Scientist: A lone lysine sits among acidic and nonpolar side chains at this site on the target, NTP pyrophosphohydrolase MazG putative catalytic core domain-containing protein.

The target reads: MDERQWETVRRLADWLAEGSTQSPEMQRVLQCLKLGEEAGEVAEAVIGALGQNPRKGFSHTWDDVADELCDVVISALVALVRIHPDPPAAFDAHLAKVARRAFPAGRPESRDQR

The starting nanobody reads: QVKLQESGGGLVQPGGSLRLSCASSVPVFKIFYLGWYRQAPGKQRELVAGILKTGLTLYADSVKGRFTISRDDAKNTVFLQMNSLTTEDTAVYYCNAVDQRGLILTDYWGQGTQVTVSS

Co-folded model of the target and the binder:
Amino acid sequence: MDERQWETVRRLADWLAEGSTQSPEMQRVLQCLKLGEEAGEVAEAVIGALGQNPRKGFSHTWDDVADELCDVVISALVALVRIHPDPPAAFDAHLAKVARRAFPAGRPESRDQR
Amino acid sequence: QVKLQESGGGLVQPGGSLRLSCASSVPVFKIFYLGWYRQAPGKQRELVAGILKTGLTLYADSVKGRFTISRDDAKNTVFLQMNSLTTEDTAVYYCNAVDQRGLILTDYWGQGTQVTVSS
């Protein structure tokens, strides 16, 4: 994510905080916990895109699924901005950690293959 | 819109008990978060207890072990059982609901019910 995207997430977090009557502490708690609800919305959209909605069959498209996934990502980034002093660094460090586990450098000593 | 109506407040002696009720105009099992808050004169409104849609509960340290939040889905009602009351518990108690729609959390508040703990 670039700096402009992080700035937009910070603005969104501020806007959501202005609309809340909860304390900053409760806002952090509820922002994190609502991710469970939003994961349910993704599941509903997937079921609808597969034509498995019990009432409507094909109630959703895969574009709707993508929209719900974006909502989850945005909500997680808002939560991160509220709880961490340097969210871009935290995200980048964690992504790098995950990447090292998923895509180990086969031979980091490639320089030895001269 | 969520409409909330508190009841059960009143005057009670120290060491006594009260049960507050909060009736909801919408099914409580669909609401993301329901809470009890209180405000004493000259103080800010503070969390007392909360309950999530999942059943997970939260309590302020000052009421832990004395107060219990619960939910009756059939009655669309949230309860606060208050035991071992002290004068420090004297406040107006407010029911709160937080509804979740996409990225937005929306707060709804009841009118409040007075609890007075006095000898």
């Amino acid at each position: 994510m670039d700096e402009r995207q992080w700035e937009t997430v910070r603005r969104l977090a501020d806007w959501l905080a202005e609309g809340s009557t909860q304390s900053p502490e409760m806002q952090r708690v509820l922002q994190c916990l609502k991710l469970g609800e939003e994961a349910g919305e993704v599941a509903e959209a997937v079921i609808g895109a597969l034509g498995q909605n019990p009432r409507k069959g094909f109630s959703h498209t895969w574009d709707d699924v993508a929209d719900e996934l974006c909502d989850v990502v945005i909500s997680a980034l808002v939560a991160l901005v509220r709880i961490h002093p340097d969210p871009p660094a935290a995200f980048d460090a964690h992504l790098a950690k995950v990447a090292r586990r998923a895509f180990p450098a086969g031979r980091p000593e490639s320089r030895d293959q001269r | 819109q969520v409409k909330l109506q508190e009841s059960g407040g009143g005057l009670v002696q120290p060491g006594g008990s009260l049960r507050l009720s909060c009736a909801s105009s919408v099914p409580v099992f669909k609401i993301f978060y329901l809470g009890w808050y209180r405000q004493a004169p000259g103080k800010q409104r503070e969390l007392v207890a909360g309950i999530l849609k999942t059943g997970l509960t939260l309590y302020a340290d000052s009421v832990k072990g004395r107060f219990t939040i619960s939910r009756d889905d059939a009655k669309n009602t949230v309860f606060l059982q208050m035991n071992s009351l002290t004068t420090e518990d004297t406040a107006v108690y407010y029911c709160n609901a937080v509804d979740q729609r996409g990225l937005i959390l929306t707060d709804y508040w009841g009118q409040g019910t007075q609890v007075t703990v006095s000898s």

Colleague: Every structure and binding outcome here is computed, not measured. Numbering runs sequentially along each chain, without an antibody scheme. Each mutant is compared with the working design, the best so far.

Scientist: Is p.Leu105Arg, in CDR3, a good idea for binding?

Colleague: A bad idea; predicted binding drops. Leu105 rests against target Leu30 and Lys34. Arginine trades that for a hydrogen bond to target Ser20 and brings its charge near target Arg82, so lost packing and repulsion may both contribute.

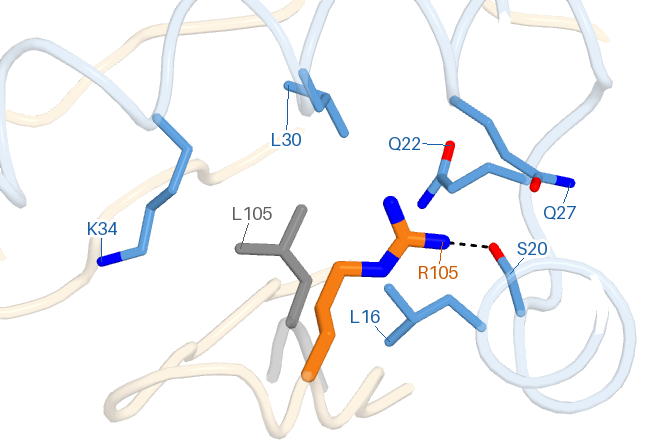
Here p.Leu105Arg appears with the old side chain gray, the new orange, and target residues, including Ser20, Leu30 and Lys34, blue. Each close-up shows one of several predicted models, with close polar atoms joined by dashes; the discussion ignores those that don't recur across predictions.

Scientist: Can you tell me whether p.Phe32Met, in CDR1, damages the interface?

Colleague: Yes, predicted binding suffers badly. The ring lies against target Leu30, Leu33, Lys34 and Glu37. Flexible methionine may not replace that broad surface, though the mutant yields no reliable model to check.

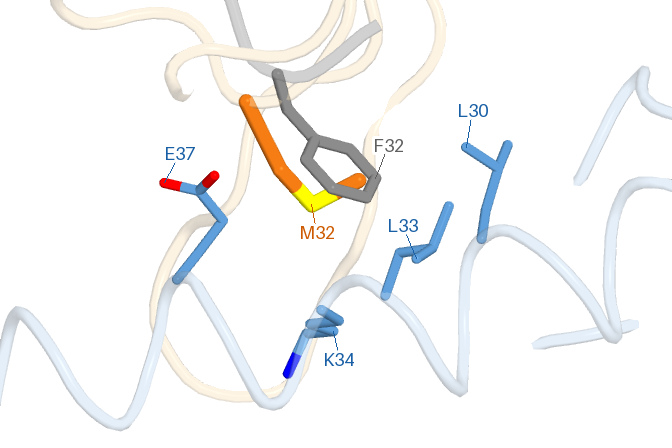
The p.Phe32Met site beside target Leu30, Leu33, Lys34 and Glu37.

Scientist: True or false: a mutant with p.Tyr33Thr in CDR1 and p.Gln100Lys in CDR3 binds about as well as the working design?

Colleague: False; it is predicted to bind far worse. Tyr33 covers target Met26 and Leu30, while Gln100 hydrogen-bonds to target Glu41. Threonine may be too small, but the mutant's placement is uncertain, and neither mutation can be blamed alone.

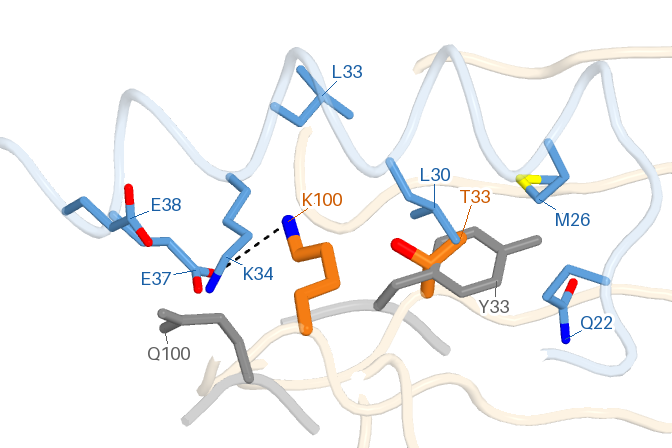
Mutations p.Tyr33Thr and p.Gln100Lys with target Met26, Leu30 and Glu37.

Scientist: How do p.Ile104Leu and p.Leu105Tyr together change affinity?

Colleague: These CDR3 mutations are expected to lower it. Residue 104 still meets target Trp15, but Tyr105 only grazes target Ser20, Gln31 and Lys34, losing leucine's packing. Binder Phe32 also loses its contact with target Glu37.

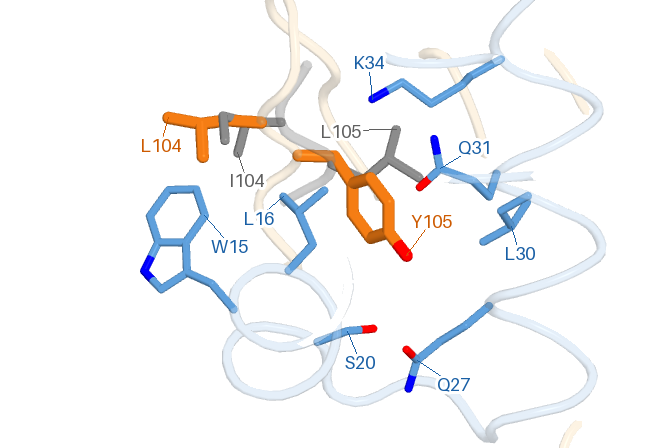
Mutations p.Ile104Leu and p.Leu105Tyr with target Trp15, Leu30 and Lys34.

Scientist: What about p.Asn96Phe with p.Gly102Phe, both in CDR3: good idea or bad?

Colleague: Bad; computed binding falls sharply. Asn96 hydrogen-bonds to target Gln22, and Gly102 makes a backbone hydrogen bond with target Lys34. Bulky rings might crowd these polar spots, but no trustworthy complex emerges to show it.

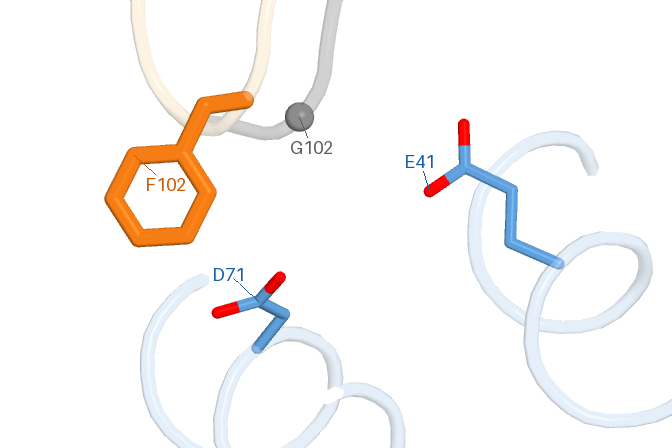
The p.Gly102Phe site with target Glu41 and Asp71.

Scientist: Does p.Gly102Ser with p.Leu103Ile damage the interface?

Colleague: No, modelled binding holds, and the working design stays. Ser102 exchanges the backbone bond with target Lys34 for a hydrogen bond to target Asp71. Its CDR3 neighbour Ile103 keeps leucine's contacts and also reaches target Leu12.

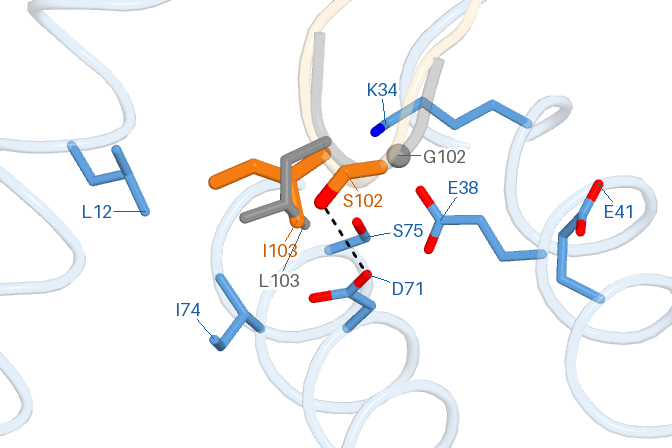
Mutations p.Gly102Ser and p.Leu103Ile with target Leu12, Lys34 and Asp71.

Scientist: Suppose I claim that p.Ile104Leu alone binds like the working design.

Colleague: True, they are predicted to bind about equally, so isoleucine stays. Either isomer offers a nonpolar surface to target Trp15. That points to Tyr105 as the likely problem in the earlier pair.

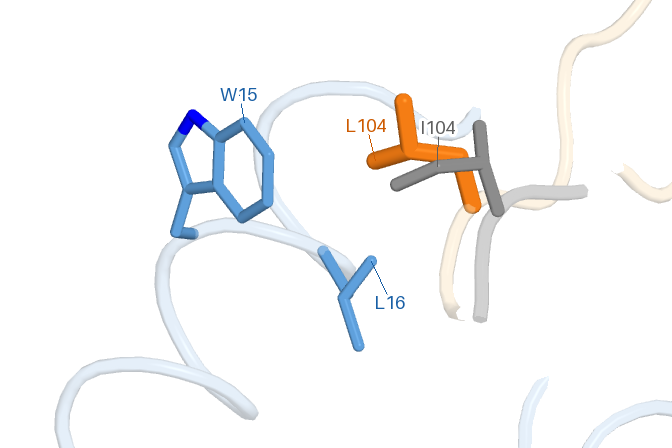
The p.Ile104Leu site beside target Trp15 and Leu16.

Scientist: What does p.Gly102Asp do to affinity?

Colleague: It lowers predicted affinity. Aspartate loses the backbone bond with target Lys34, only brushing that residue and target Glu38. A negative charge is plausibly unwelcome among the target's nearby carboxylates.

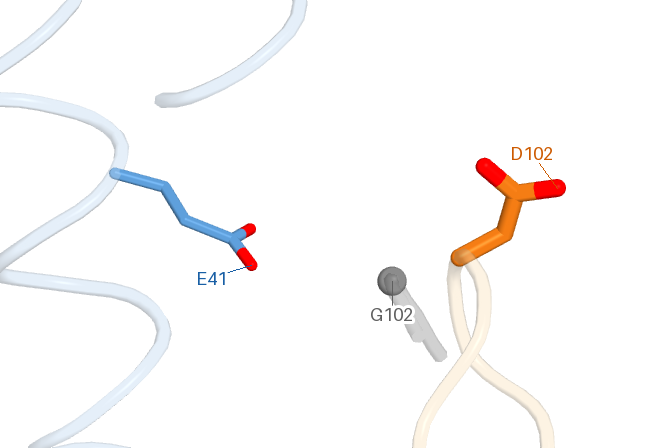
The p.Gly102Asp site with target Glu41.

Scientist: Is combining p.Tyr33Ser and p.Leu105Val a good idea?

Colleague: No, predicted binding drops steeply. Both original side chains touch target Leu30, and shrinking them may leave that nonpolar patch poorly covered. No dependable structure confirms this, and their effects can't be separated.

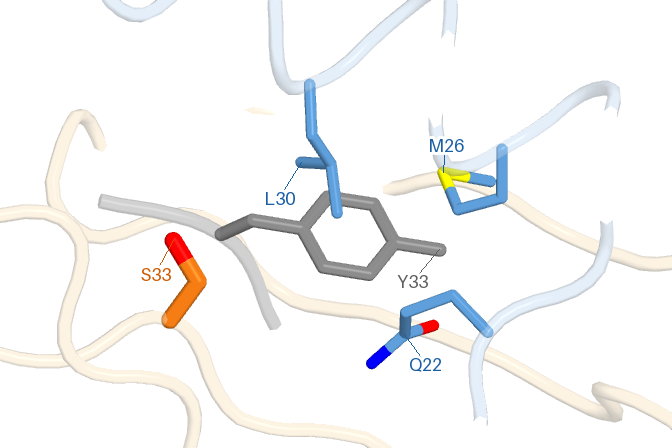
The p.Tyr33Ser site with target Gln22, Met26 and Leu30.

Scientist: Would p.Leu103Ile by itself harm the interface?

Colleague: No, it is predicted to benefit binding, and it enters the working design. Both residues make a backbone hydrogen bond with target Lys34 and sit against target Asp71 and Ile74, so the contacts don't explain the gain. Ser102 may have masked it earlier.

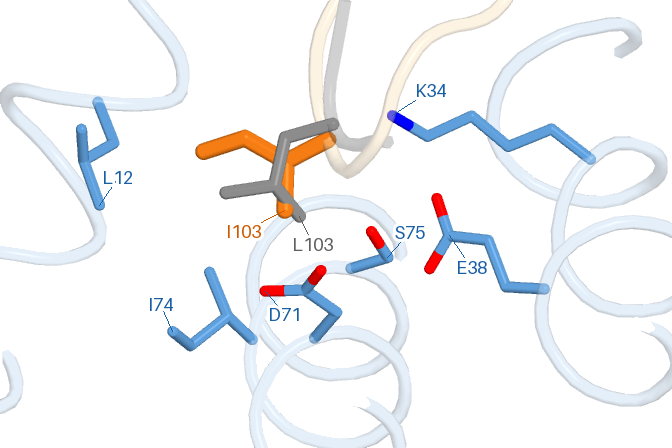
The p.Leu103Ile site with target Lys34, Asp71 and Ile74.

Scientist: True or false: adding p.Gln100Arg leaves binding about equal?

Colleague: False; modelled binding improves, and the mutation is kept. Glutamine offers a hydrogen bond to target Glu41. Arginine forms salt bridges with target Glu37 and Glu41 and lies along target Lys34, Glu37 and Glu38. Its length and charge seem to suit this acidic helix, even though binder Ile103 loses contact with target Ile74.

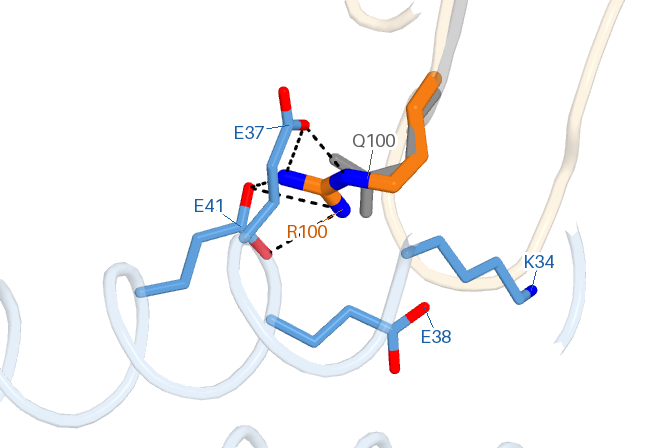
The p.Gln100Arg site with target Lys34, Glu37, Glu38 and Glu41.

Scientist: How does p.Asp107Ile, in CDR3, change affinity?

Colleague: It greatly lowers computed affinity. Asp107 nestles against target Thr21 and hydrogen-bonds to its side chain, its backbone and neighbouring Gln22. Isoleucine merely leans on target Ser20. Its side chain cannot hydrogen-bond to this loop, which probably explains the loss.

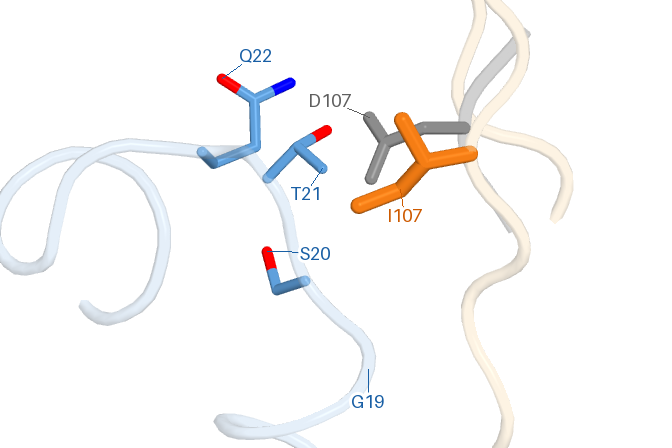
The p.Asp107Ile site with target Ser20, Thr21 and Gln22.

Scientist: And p.Tyr33Trp with p.Gly102Arg: good idea or bad?

Colleague: Good; predicted affinity rises, and both are carried forward. Trp33 covers target Met26 and Leu30 as tyrosine does. Gly102 by now only skims target Glu38, Glu41 and Asp71, whereas Arg102 forms a salt bridge with that aspartate. Binder Asp107 also gains a hydrogen bond to target Ser20, and framework Tyr37 settles against target Gln22. The larger ring, the charge or both could be responsible.

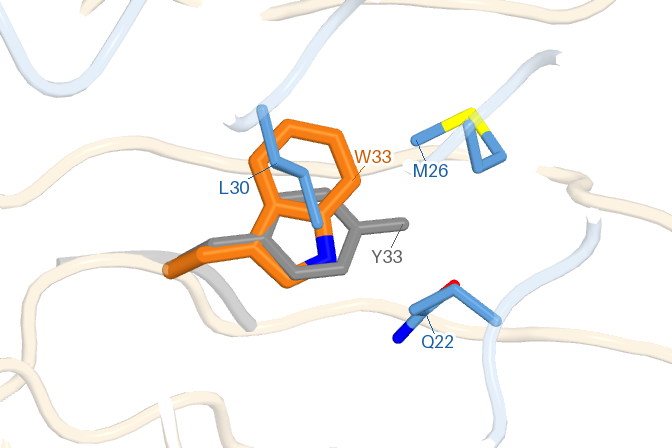
The p.Tyr33Trp site with target Gln22, Met26 and Leu30.

Scientist: Can you say whether p.Lys53Arg, in CDR2, damages the interface?

Colleague: Yes, predicted binding suffers greatly. Either residue touches target Glu37 and forms a salt bridge with it, so the local contacts don't explain this. Elsewhere, binder Arg100 loses its packing against target Lys34 and Glu38, and the backbone bond with Lys34 shifts from binder Ile103 to Arg102. Perhaps the bulkier tip disturbs CDR3.

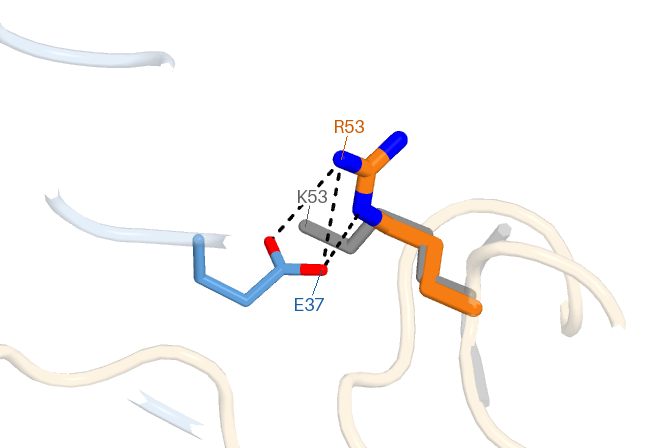
The p.Lys53Arg site beside target Glu37.

Scientist: My claim is that the p.Arg100Tyr mutant and the working design bind about equally. True?

Colleague: False; the mutant is predicted to bind far worse. Tyrosine lies along target Lys34, Glu37, Glu38 and Glu41 and hydrogen-bonds to the last, but the salt bridges disappear. Here charge appears to matter more than coverage.

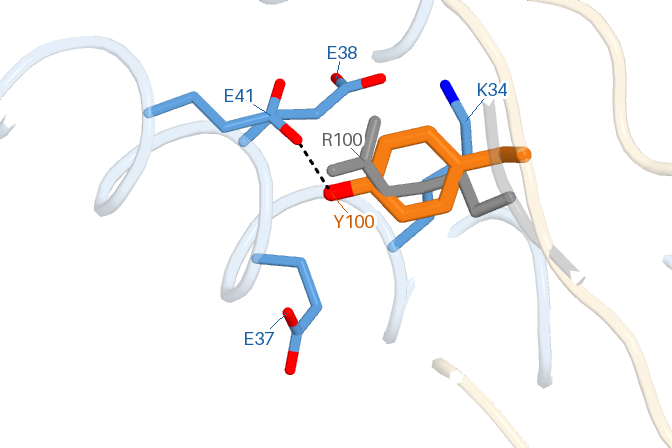
The p.Arg100Tyr site with target Lys34, Glu37, Glu38 and Glu41.

Scientist: How does affinity respond to p.Arg100Ser with p.Arg102Leu?

Colleague: It is expected to fall a long way. Ser100 and the Leu102 backbone hydrogen-bond to target Lys34, but the salt bridges to target Glu37, Glu41 and Asp71 are gone. Binder Ile103 also loses its hold on target Lys34 and Asp71. Lost charge is a plausible cause, though each mutation's share is unknown.

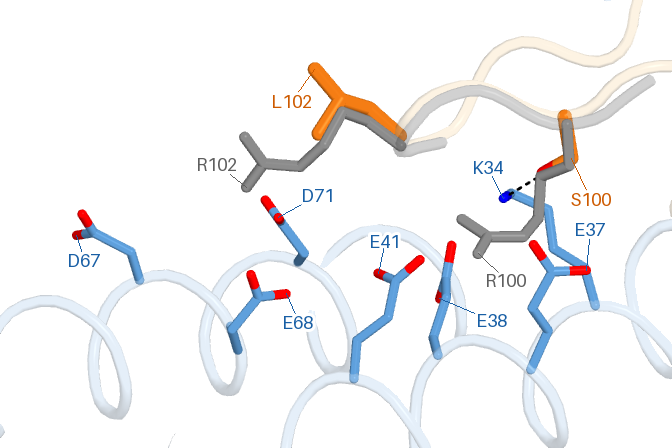
Mutations p.Arg100Ser and p.Arg102Leu with target Lys34, Glu37, Glu41 and Asp71.

Scientist: Which design comes out best overall?

Colleague: The one carrying p.Tyr33Trp, p.Gln100Arg, p.Gly102Arg and p.Leu103Ile. It is predicted to bind far better than the start, with a confidently modelled interface.

Its sequence is: QVKLQESGGGLVQPGGSLRLSCASSVPVFKIFWLGWYRQAPGKQRELVAGILKTGLTLYADSVKGRFTISRDDAKNTVFLQMNSLTTEDTAVYYCNAVDRRRIILTDYWGQGTQVTVSS

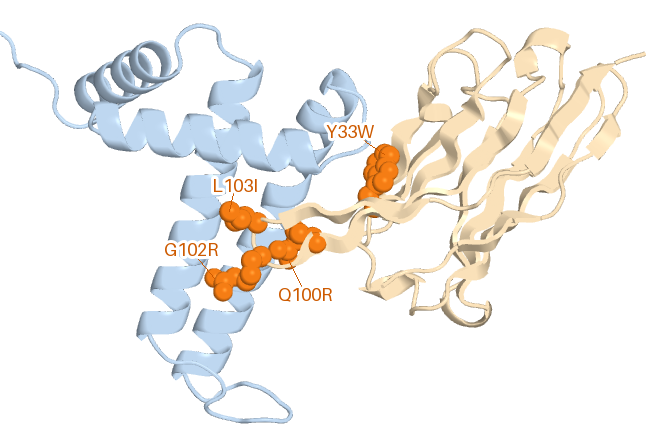
The whole final complex, with the target pale blue, the binder pale orange and side chains differing from the start as orange spheres.

Scientist: So what does this target want from a binder?

Colleague: The predictions favor positive charge facing its acidic residues: binder Arg100 for target Glu37 and Glu41, and Lys53 for target Glu37. Binder Arg102 meets target Asp71, though its support comes only alongside Trp33.

They also favor aromatic rings at binder positions 32 and 33 and leucine at 105, around target Leu30. Isoleucine is preferred at 103, while either isoleucine or leucine serves at 104. The target's Ser20 to Gln22 loop appears to want hydrogen-bonding partners, notably binder Asp107, accompanied by Tyr37, Asn96 and Trp109.

In the binder, the predictions argue against shrinking the nonpolar side chains, putting arginine or tyrosine at 105, placing aspartate at 102, removing the charge at 100 or making 107 hydrophobic. Even arginine at 53 is disfavored, although it keeps lysine's charge and salt bridge.